Binder mutations against an actinomycete PPM-type phosphatase

The target is a PPM-type phosphatase domain-containing protein from Actinomycetes.

Target sequence: MRPATRSATASHIGLVYDHNEDCAYTGRRLFAIADGVGGEAAGEVASALAIEAVRAADTRTPRLDALVADASRRLAAAVDAEPAHAGMATTLTVLAPERDAVRLAHLGDSRAYRLRDAELTQLTRDDTFVQQLVESGHLAAADIPRHPHRSVVTRVLDGRPVPAWHARLPATPGDRYLLCSDGLSDAASADDIADVLRDEPSPRRAADRLIELALAGGGPDNVTVVVVDLEPVRRWPWHR

Starting minibinder sequence: MTKKELLQYVEMVVFLLENIYGFDVKVLGDGEVEASKSGDEEKLKDAAENLKRIFKVNGRLLKATATEDGFIFKVEEKED

The two are predicted to dock like this:
Amino acid sequence: MRPATRSATASHIGLVYDHNEDCAYTGRRLFAIADGVGGEAAGEVASALAIEAVRAADTRTPRLDALVADASRRLAAAVDAEPAHAGMATTLTVLAPERDAVRLAHLGDSRAYRLRDAELTQLTRDDTFVQQLVESGHLAAADIPRHPHRSVVTRVLDGRPVPAWHARLPATPGDRYLLCSDGLSDAASADDIADVLRDEPSPRRAADRLIELALAGGGPDNVTVVVVDLEPVRRWPWHR
Amino acid sequence: MTKKELLQYVEMVVFLLENIYGFDVKVLGDGEVEASKSGDEEKLKDAAENLKRIFKVNGRLLKATATEDGFIFKVEEKED
């Protein structure tokens, strides 16, 4: 049994690039974001193929491991069919709400956050070189924005089999989830993101304000967000 | 690329080989780094393939050349 959800997505090319290589999905049981990487125009092909795998897996009982494997196969097949796509890659972050939990699958430097009791928590770990430096004690987290390799991703979908990070976390009605590409997290502080999510009861208005926040922060990249609210299952009073 | 930029990439390769993959490395100069295969040849081969893919995905080229004793990695100028 899946929980009732309300959701919205918003996407903007940003103020620096001339095309948008992000892709997002909102469906019945699955929600996802993919941020295309790996060169010129091919990034949008990669992100779209990953999202098509999400769409295909949006069934009564979604299997996130099979979904990630299917996305990898779609990318590999696309490179085989069109060698100009060689080197294309994408991030992928998938949220699957269940009755008392959410499941996550994650590769790359897009993010999932949870707002609960007015507190914003990052659920995913960035698959970046600078994250590894911080974890090993070789870089202070405050110094990440100035690091020359701050944008280097270390794990993505690129057609090769790669294990994604998976989690199953407790969830309750009233939880709010945010999936976002790094165009948001690079342009806005976690506190400002949390303020928008607290202040906007509508997922639509929250998503739109998050785009505005990223653009006010300089619009450094394509920016895409998915906001998902878990709601209680409605019971009809005539059930007897 | 500048000499400063080259050294920054060399430092990244050294860090990943030493701290993520657990190999001893030697910096040879001119953008080259050597890692020995002492006892872990298959693991070193896998690390070389992963490093090449990390660079490629991020728009750079890393050349990894097998030697009798391991691999020599060379950070190359941006291509395309």

Every structure and effect described here is computed, from a prediction of how well the two proteins fit together, and none is measured.

What happens when the binder's first helix takes phenylalanine 15 to isoleucine and leucine 16 to isoleucine? Computed binding falls sharply against the reference, the best design so far, which here is the starting design. The Phe15 ring lies against target Phe129, Gln132, Leu133, Ser136 and His138, whereas Ile15 reaches only Phe129. Ile16 loses the leucine's packing on Phe129, and binder Gln8 and Val57 also give up contacts. Isoleucine is hydrophobic too, so shape and reach are the likely problem.

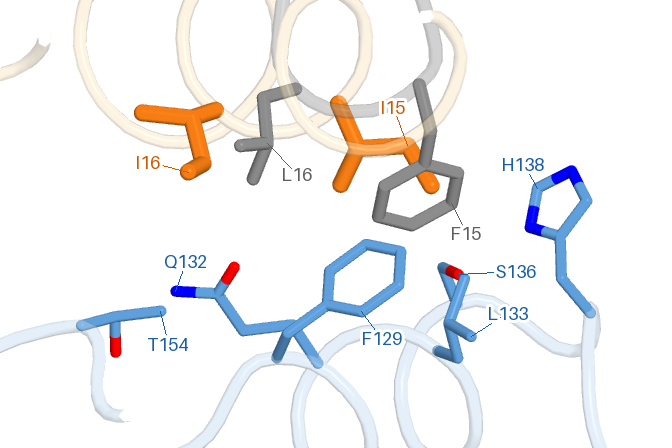
Phenylalanine 15 and leucine 16 to isoleucine near target Phe129, Leu133 and His138, with old side chains gray, new ones orange and target residues blue. Dashes in these pictures mark polar contacts in a single prediction; a bond that most other predictions lack is treated as absent in the text.

How does the binder respond to methionine 12 to tryptophan, isoleucine 20 to histidine, arginine 53 to tyrosine and asparagine 58 to methionine? The set is predicted to weaken binding greatly, and no reliable bound arrangement emerges. In the reference, Met12 nestles among target Phe129, His149 and Val152, and Ile20 touches Gln132. On the binder's second helix, Arg53 forms a salt bridge with target Asp158, and Asn58 hydrogen-bonds to the backbone of target Val153. Crowding by tryptophan or loss of those polar links could each be responsible.

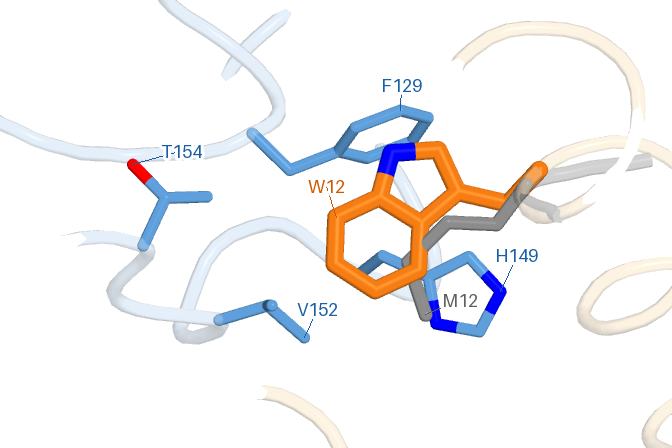
Methionine 12 to tryptophan, laid onto the reference pose, with target Phe129, His149, Val152 and Thr154.

What about phenylalanine 15 to asparagine with isoleucine 20 to methionine? Computed binding goes down. Met20 touches target Gln132 just as isoleucine does, but Asn15 keeps only Phe129 and Leu133 from the ring's patch. A small polar amide probably covers this partly oily surface poorly.

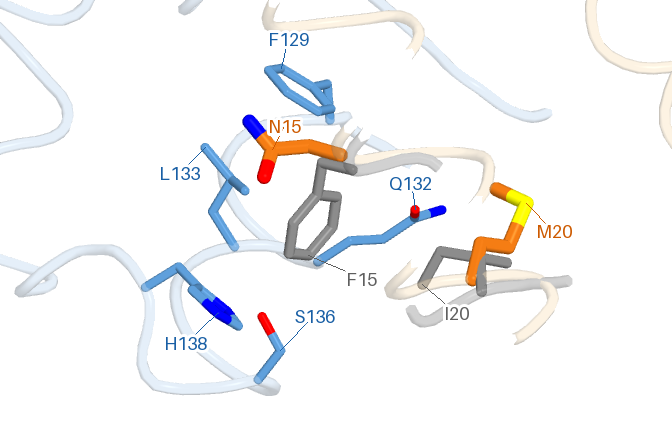
Phenylalanine 15 to asparagine and isoleucine 20 to methionine, with target Phe129, Gln132, Leu133 and His138.

What follows from phenylalanine 15 to leucine, leucine 16 to lysine, arginine 53 to threonine and valine 57 to histidine? Predicted binding is much weaker, and the binder's placement becomes uncertain. Lysine puts a charge where Leu16 meets target Phe129, threonine cannot replace the salt bridge to Asp158, and histidine is bulkier and more polar than the valine resting on target Ala89 and Val156. With the Phe15 ring gone as well, no single cause can be picked out.

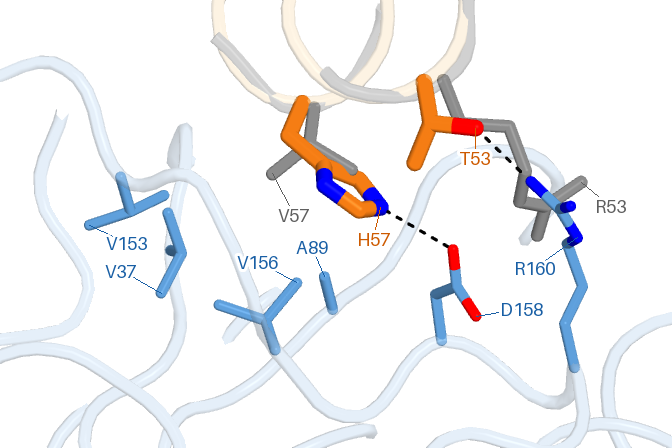
Valine 57 to histidine and arginine 53 to threonine, with target Ala89, Val156, Asp158 and Arg160.

How does the design fare with phenylalanine 15 to leucine, leucine 16 to aspartate, isoleucine 54 to aspartate and asparagine 58 to serine? Computed binding drops steeply, with no dependable model of the complex. Binder Leu16 and Ile54 normally lie against target Phe129 and Thr154, and burying carboxylates in their place is likely to be costly. Serine may also be too short to reach the target backbone at Val153.

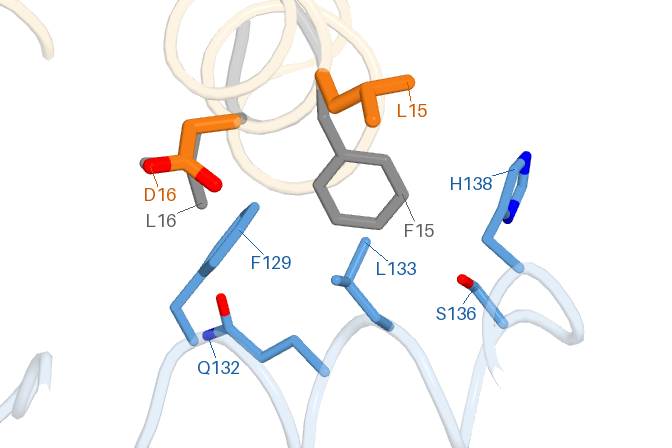
Phenylalanine 15 to leucine and leucine 16 to aspartate, laid onto the reference pose, with target Phe129, Gln132 and Leu133.

What is the effect of leucine 16 to proline and isoleucine 20 to valine? The pair is predicted to weaken binding by a wide margin. Both shorter side chains only graze their target partners, Phe129 and Gln132 respectively, and new packing of binder Glu11 on Phe129 does not compensate. Proline lacks a backbone amide hydrogen, so it may also distort the first helix.

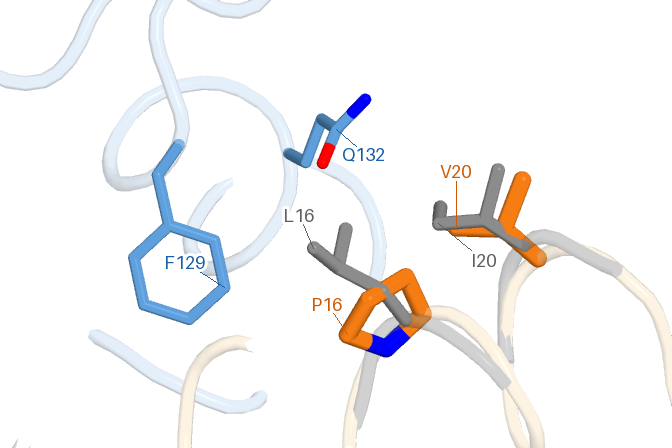
Leucine 16 to proline and isoleucine 20 to valine, with target Phe129 and Gln132.

Where do tyrosine 9 to valine, phenylalanine 15 to serine, leucine 16 to isoleucine and isoleucine 20 to histidine lead? Computed binding goes far down. Ile16 keeps the contact with target Phe129 this time, but Ser15 retains only that residue from the ring's patch. Val9 merely brushes target His149, where tyrosine packs, and His20 lets go of Gln132. The thinner coverage along the first helix plausibly explains the loss.

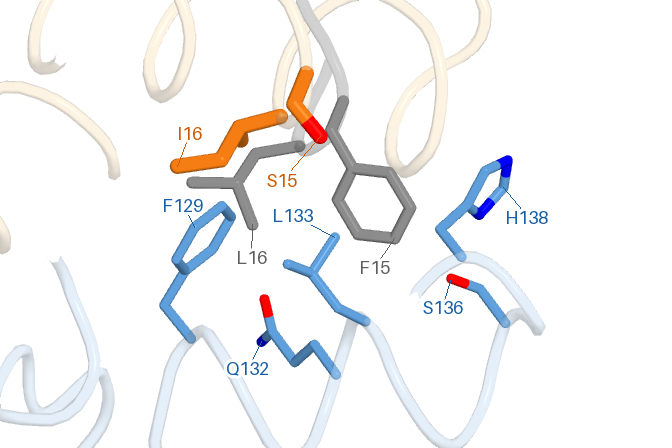
Phenylalanine 15 to serine and leucine 16 to isoleucine, with target Phe129, Gln132, Leu133 and His138.

What comes of tyrosine 9 to asparagine and aspartate 69 to asparagine? Computed binding goes up, and this design becomes the reference. Asn9 hardly touches target His149, but binder Arg60 now hydrogen-bonds to that histidine, and binder Val57 gains a backbone-to-backbone hydrogen bond with target Gly38. Removing the ring may let the binder settle differently. Loop position 69 makes no lasting target contact, though it does shed a negative charge, and its share cannot be separated out.

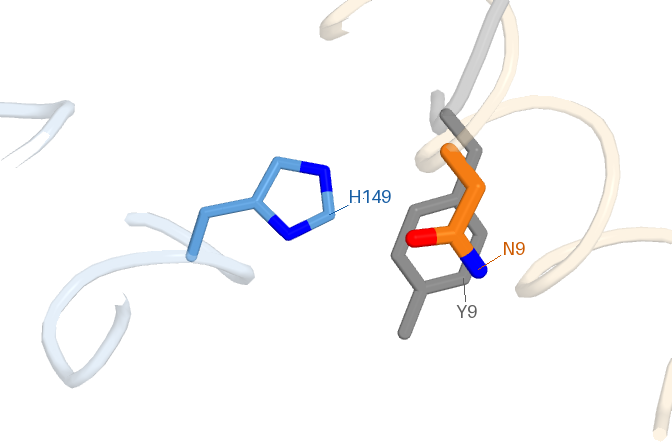
Tyrosine 9 to asparagine, beside target His149.

How do phenylalanine 15 to methionine and isoleucine 20 to leucine compare with the new reference? They are predicted to weaken binding. Met15 reaches target Phe129, Leu133 and His138 but misses Gln132 and Ser136, while Leu20 makes only glancing contact with Gln132. A flexible chain seems an incomplete substitute for the flat ring, although position 20 may contribute.

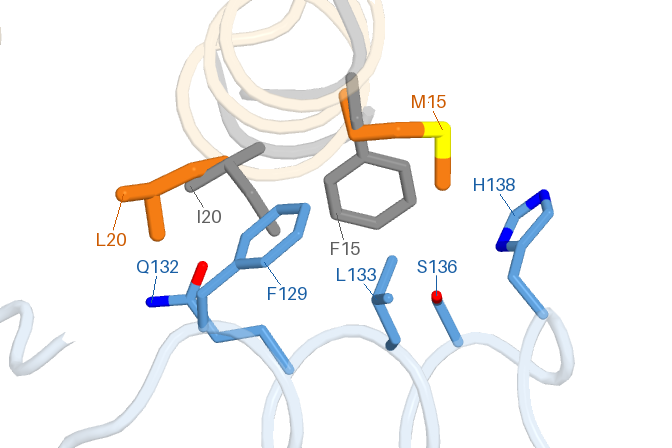
Phenylalanine 15 to methionine and isoleucine 20 to leucine, with target Phe129, Gln132, Leu133, Ser136 and His138.

What do asparagine 9 to phenylalanine, leucine 16 to phenylalanine, threonine 67 to isoleucine and glutamate 77 to aspartate do together? Computed binding declines, despite added packing. Phe9 and binder Gln8 press on target His149, and Phe16 extends from Phe129 to Thr154, while the two loop mutations stay clear of the target. However, binder Arg60 loses its hydrogen bond to His149. That bond is also absent with Tyr9, which suggests that a ring here interferes with it.

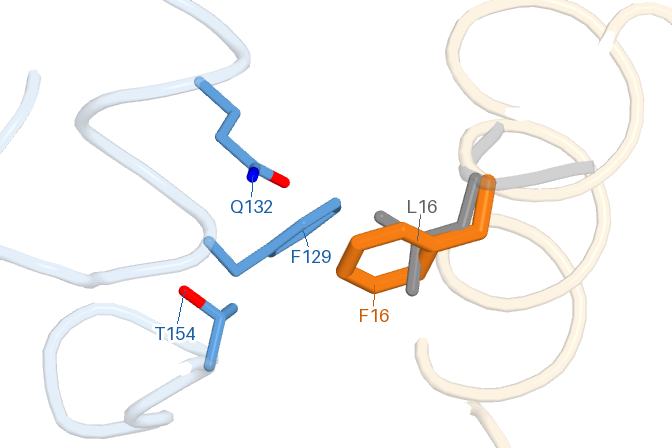
Leucine 16 to phenylalanine, with target Phe129, Gln132 and Thr154.

What results from asparagine 19 to isoleucine, aspartate 24 to glutamate, valine 25 to alanine and glutamate 32 to isoleucine? This set is predicted to strengthen binding and is carried forward as the reference. Asn19 only skims target His138, whereas Ile19 packs against it, extending the first helix's hydrophobic face. That is the likeliest source of the gain, since the other mutations make no lasting target contact, but indirect effects remain possible. The gain comes even though binder Val57 loses its bond to target Gly38.

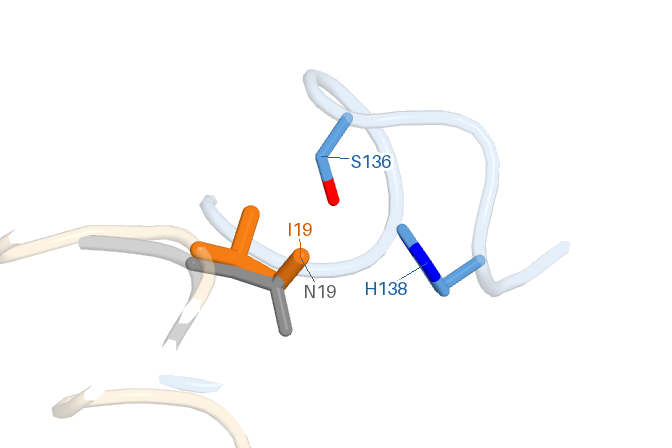
Asparagine 19 to isoleucine, with target Ser136 and His138.

What if the first helix takes glutamine 8 to glutamate, methionine 12 to threonine, phenylalanine 15 to isoleucine and isoleucine 20 to asparagine? Computed binding goes down heavily. Glu8 preserves the contact with target Pro148 and the backbone hydrogen bond with His149, while Thr12 and Asn20 add hydrogen bonds to His149 and Gln132. Yet Thr12 no longer reaches Val152, Ile15 misses Gln132 and His138, and binder Ile19 comes off His138. The new polar bonds apparently cannot repay the lost packing.

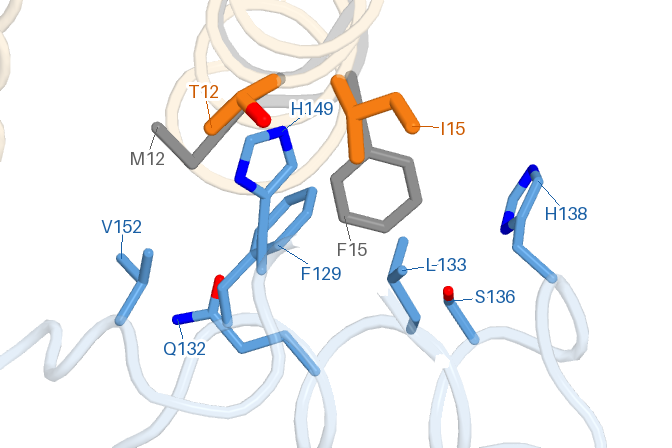
Phenylalanine 15 to isoleucine and methionine 12 to threonine, with target Phe129, His138, His149 and Val152.

How does the design respond to methionine 12 to leucine, isoleucine 19 to asparagine, lysine 56 to glutamate and threonine 67 to glutamate? A large loss of binding is predicted. Leu12 keeps target Phe129 and His149 but falls short of Val152, and Asn19 again only skims His138. Glu56 moves closer to target Gly87, and Glu67 has no lasting target contact. The result fits a need for reach at position 12 and packing at 19, though the added negative charges could matter too.

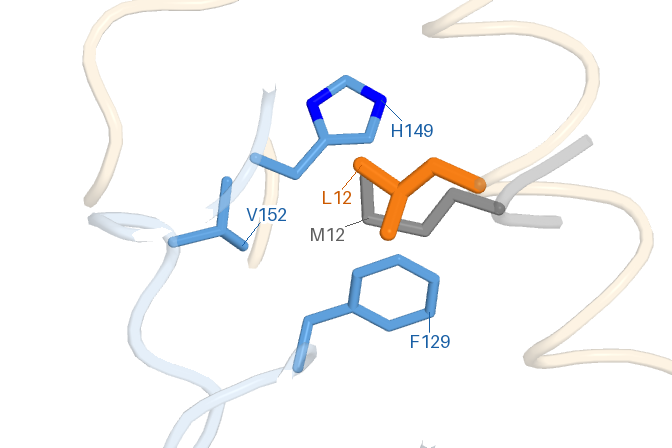
Methionine 12 to leucine, with target Phe129, His149 and Val152.

What happens on the second helix with lysine 56 to threonine and valine 57 to alanine? Computed binding is essentially unchanged, so the reference stays. Ala57 gives up the valine's packing on target Ala89, Val156 and Asp158 but forms a backbone hydrogen bond with Gly38. Thr56 settles against target Gly87, which lysine only brushes, and binder Arg53 gains hydrogen bonds to the backbones of target Arg160 and Pro161. Gains and losses appear to cancel.

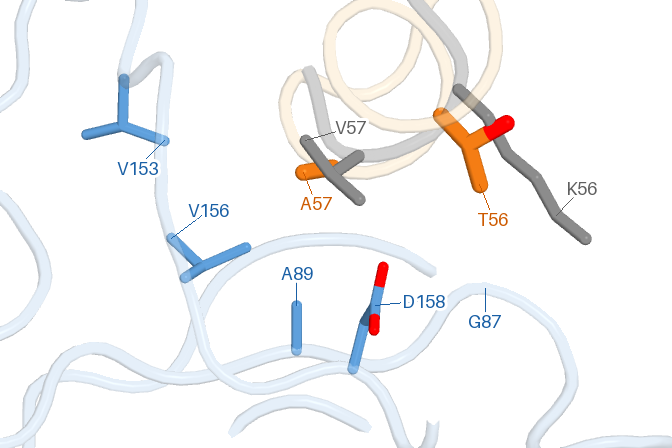
Valine 57 to alanine and lysine 56 to threonine, with target Gly87, Ala89, Val156 and Asp158.

What is the outcome of phenylalanine 15 to tryptophan, arginine 53 to phenylalanine, isoleucine 54 to glutamate and valine 57 to isoleucine? Predicted binding falls greatly, and the binder cannot be placed with confidence. Phe53 cannot form the salt bridge to target Asp158, and Glu54 puts a charge where isoleucine packs on target Thr154. The larger side chains at 15 and 57 might crowd their sites, but neither is tested alone.

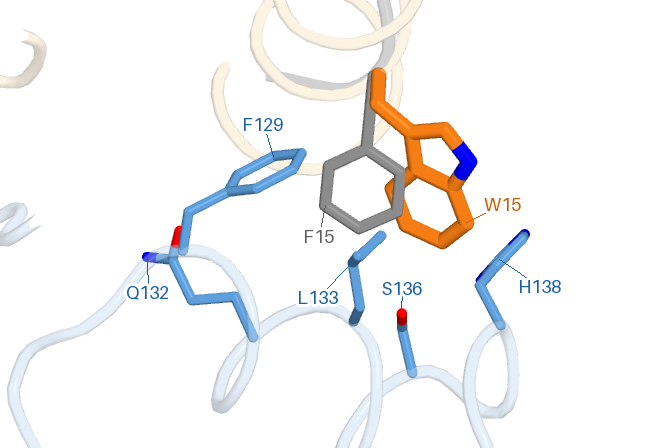
Phenylalanine 15 to tryptophan, laid onto the reference pose, with target Phe129, Gln132, Leu133 and His138.

The best design overall is the last reference. It carries tyrosine 9 to asparagine, asparagine 19 to isoleucine, aspartate 24 to glutamate, valine 25 to alanine, glutamate 32 to isoleucine and aspartate 69 to asparagine. Its interface is confidently modelled, and its predicted binding is much stronger than that of the starting design.

Final sequence: MTKKELLQNVEMVVFLLEIIYGFEAKVLGDGIVEASKSGDEEKLKDAAENLKRIFKVNGRLLKATATENGFIFKVEEKED

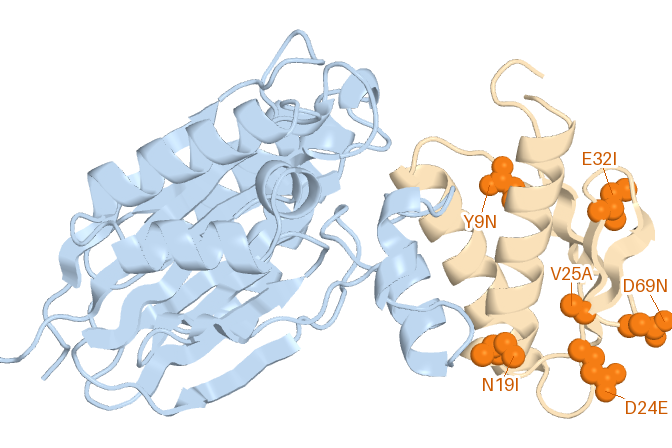
The whole final complex, with the target pale blue, the binder pale orange and side chains that differ from the start as orange spheres.

Against this target, the predictions favor a continuous hydrophobic face on the binder's first helix: a long, flexible Met12 reaching target Val152, a flat Phe15 spanning Phe129, Gln132, Leu133 and His138, and aliphatic Leu16, Ile19 and Ile20 alongside. Around target His149 they favor a small residue such as asparagine at binder position 9, with Gln8 and Arg60 supplying hydrogen bonds. On the second helix they favor keeping Arg53 paired with target Asp158, a nonpolar Ile54 on Thr154 and Asn58 bonded to the Val153 backbone. Positions 56 and 57 tolerate smaller residues when changed together.

Every trial combines mutations, so these preferences are inferences. They argue against replacing Met12 or Phe15, placing an aromatic ring at 9, putting proline or a charge at 16 or an acid at 54, and trading the first helix's packing for hydrogen bonds.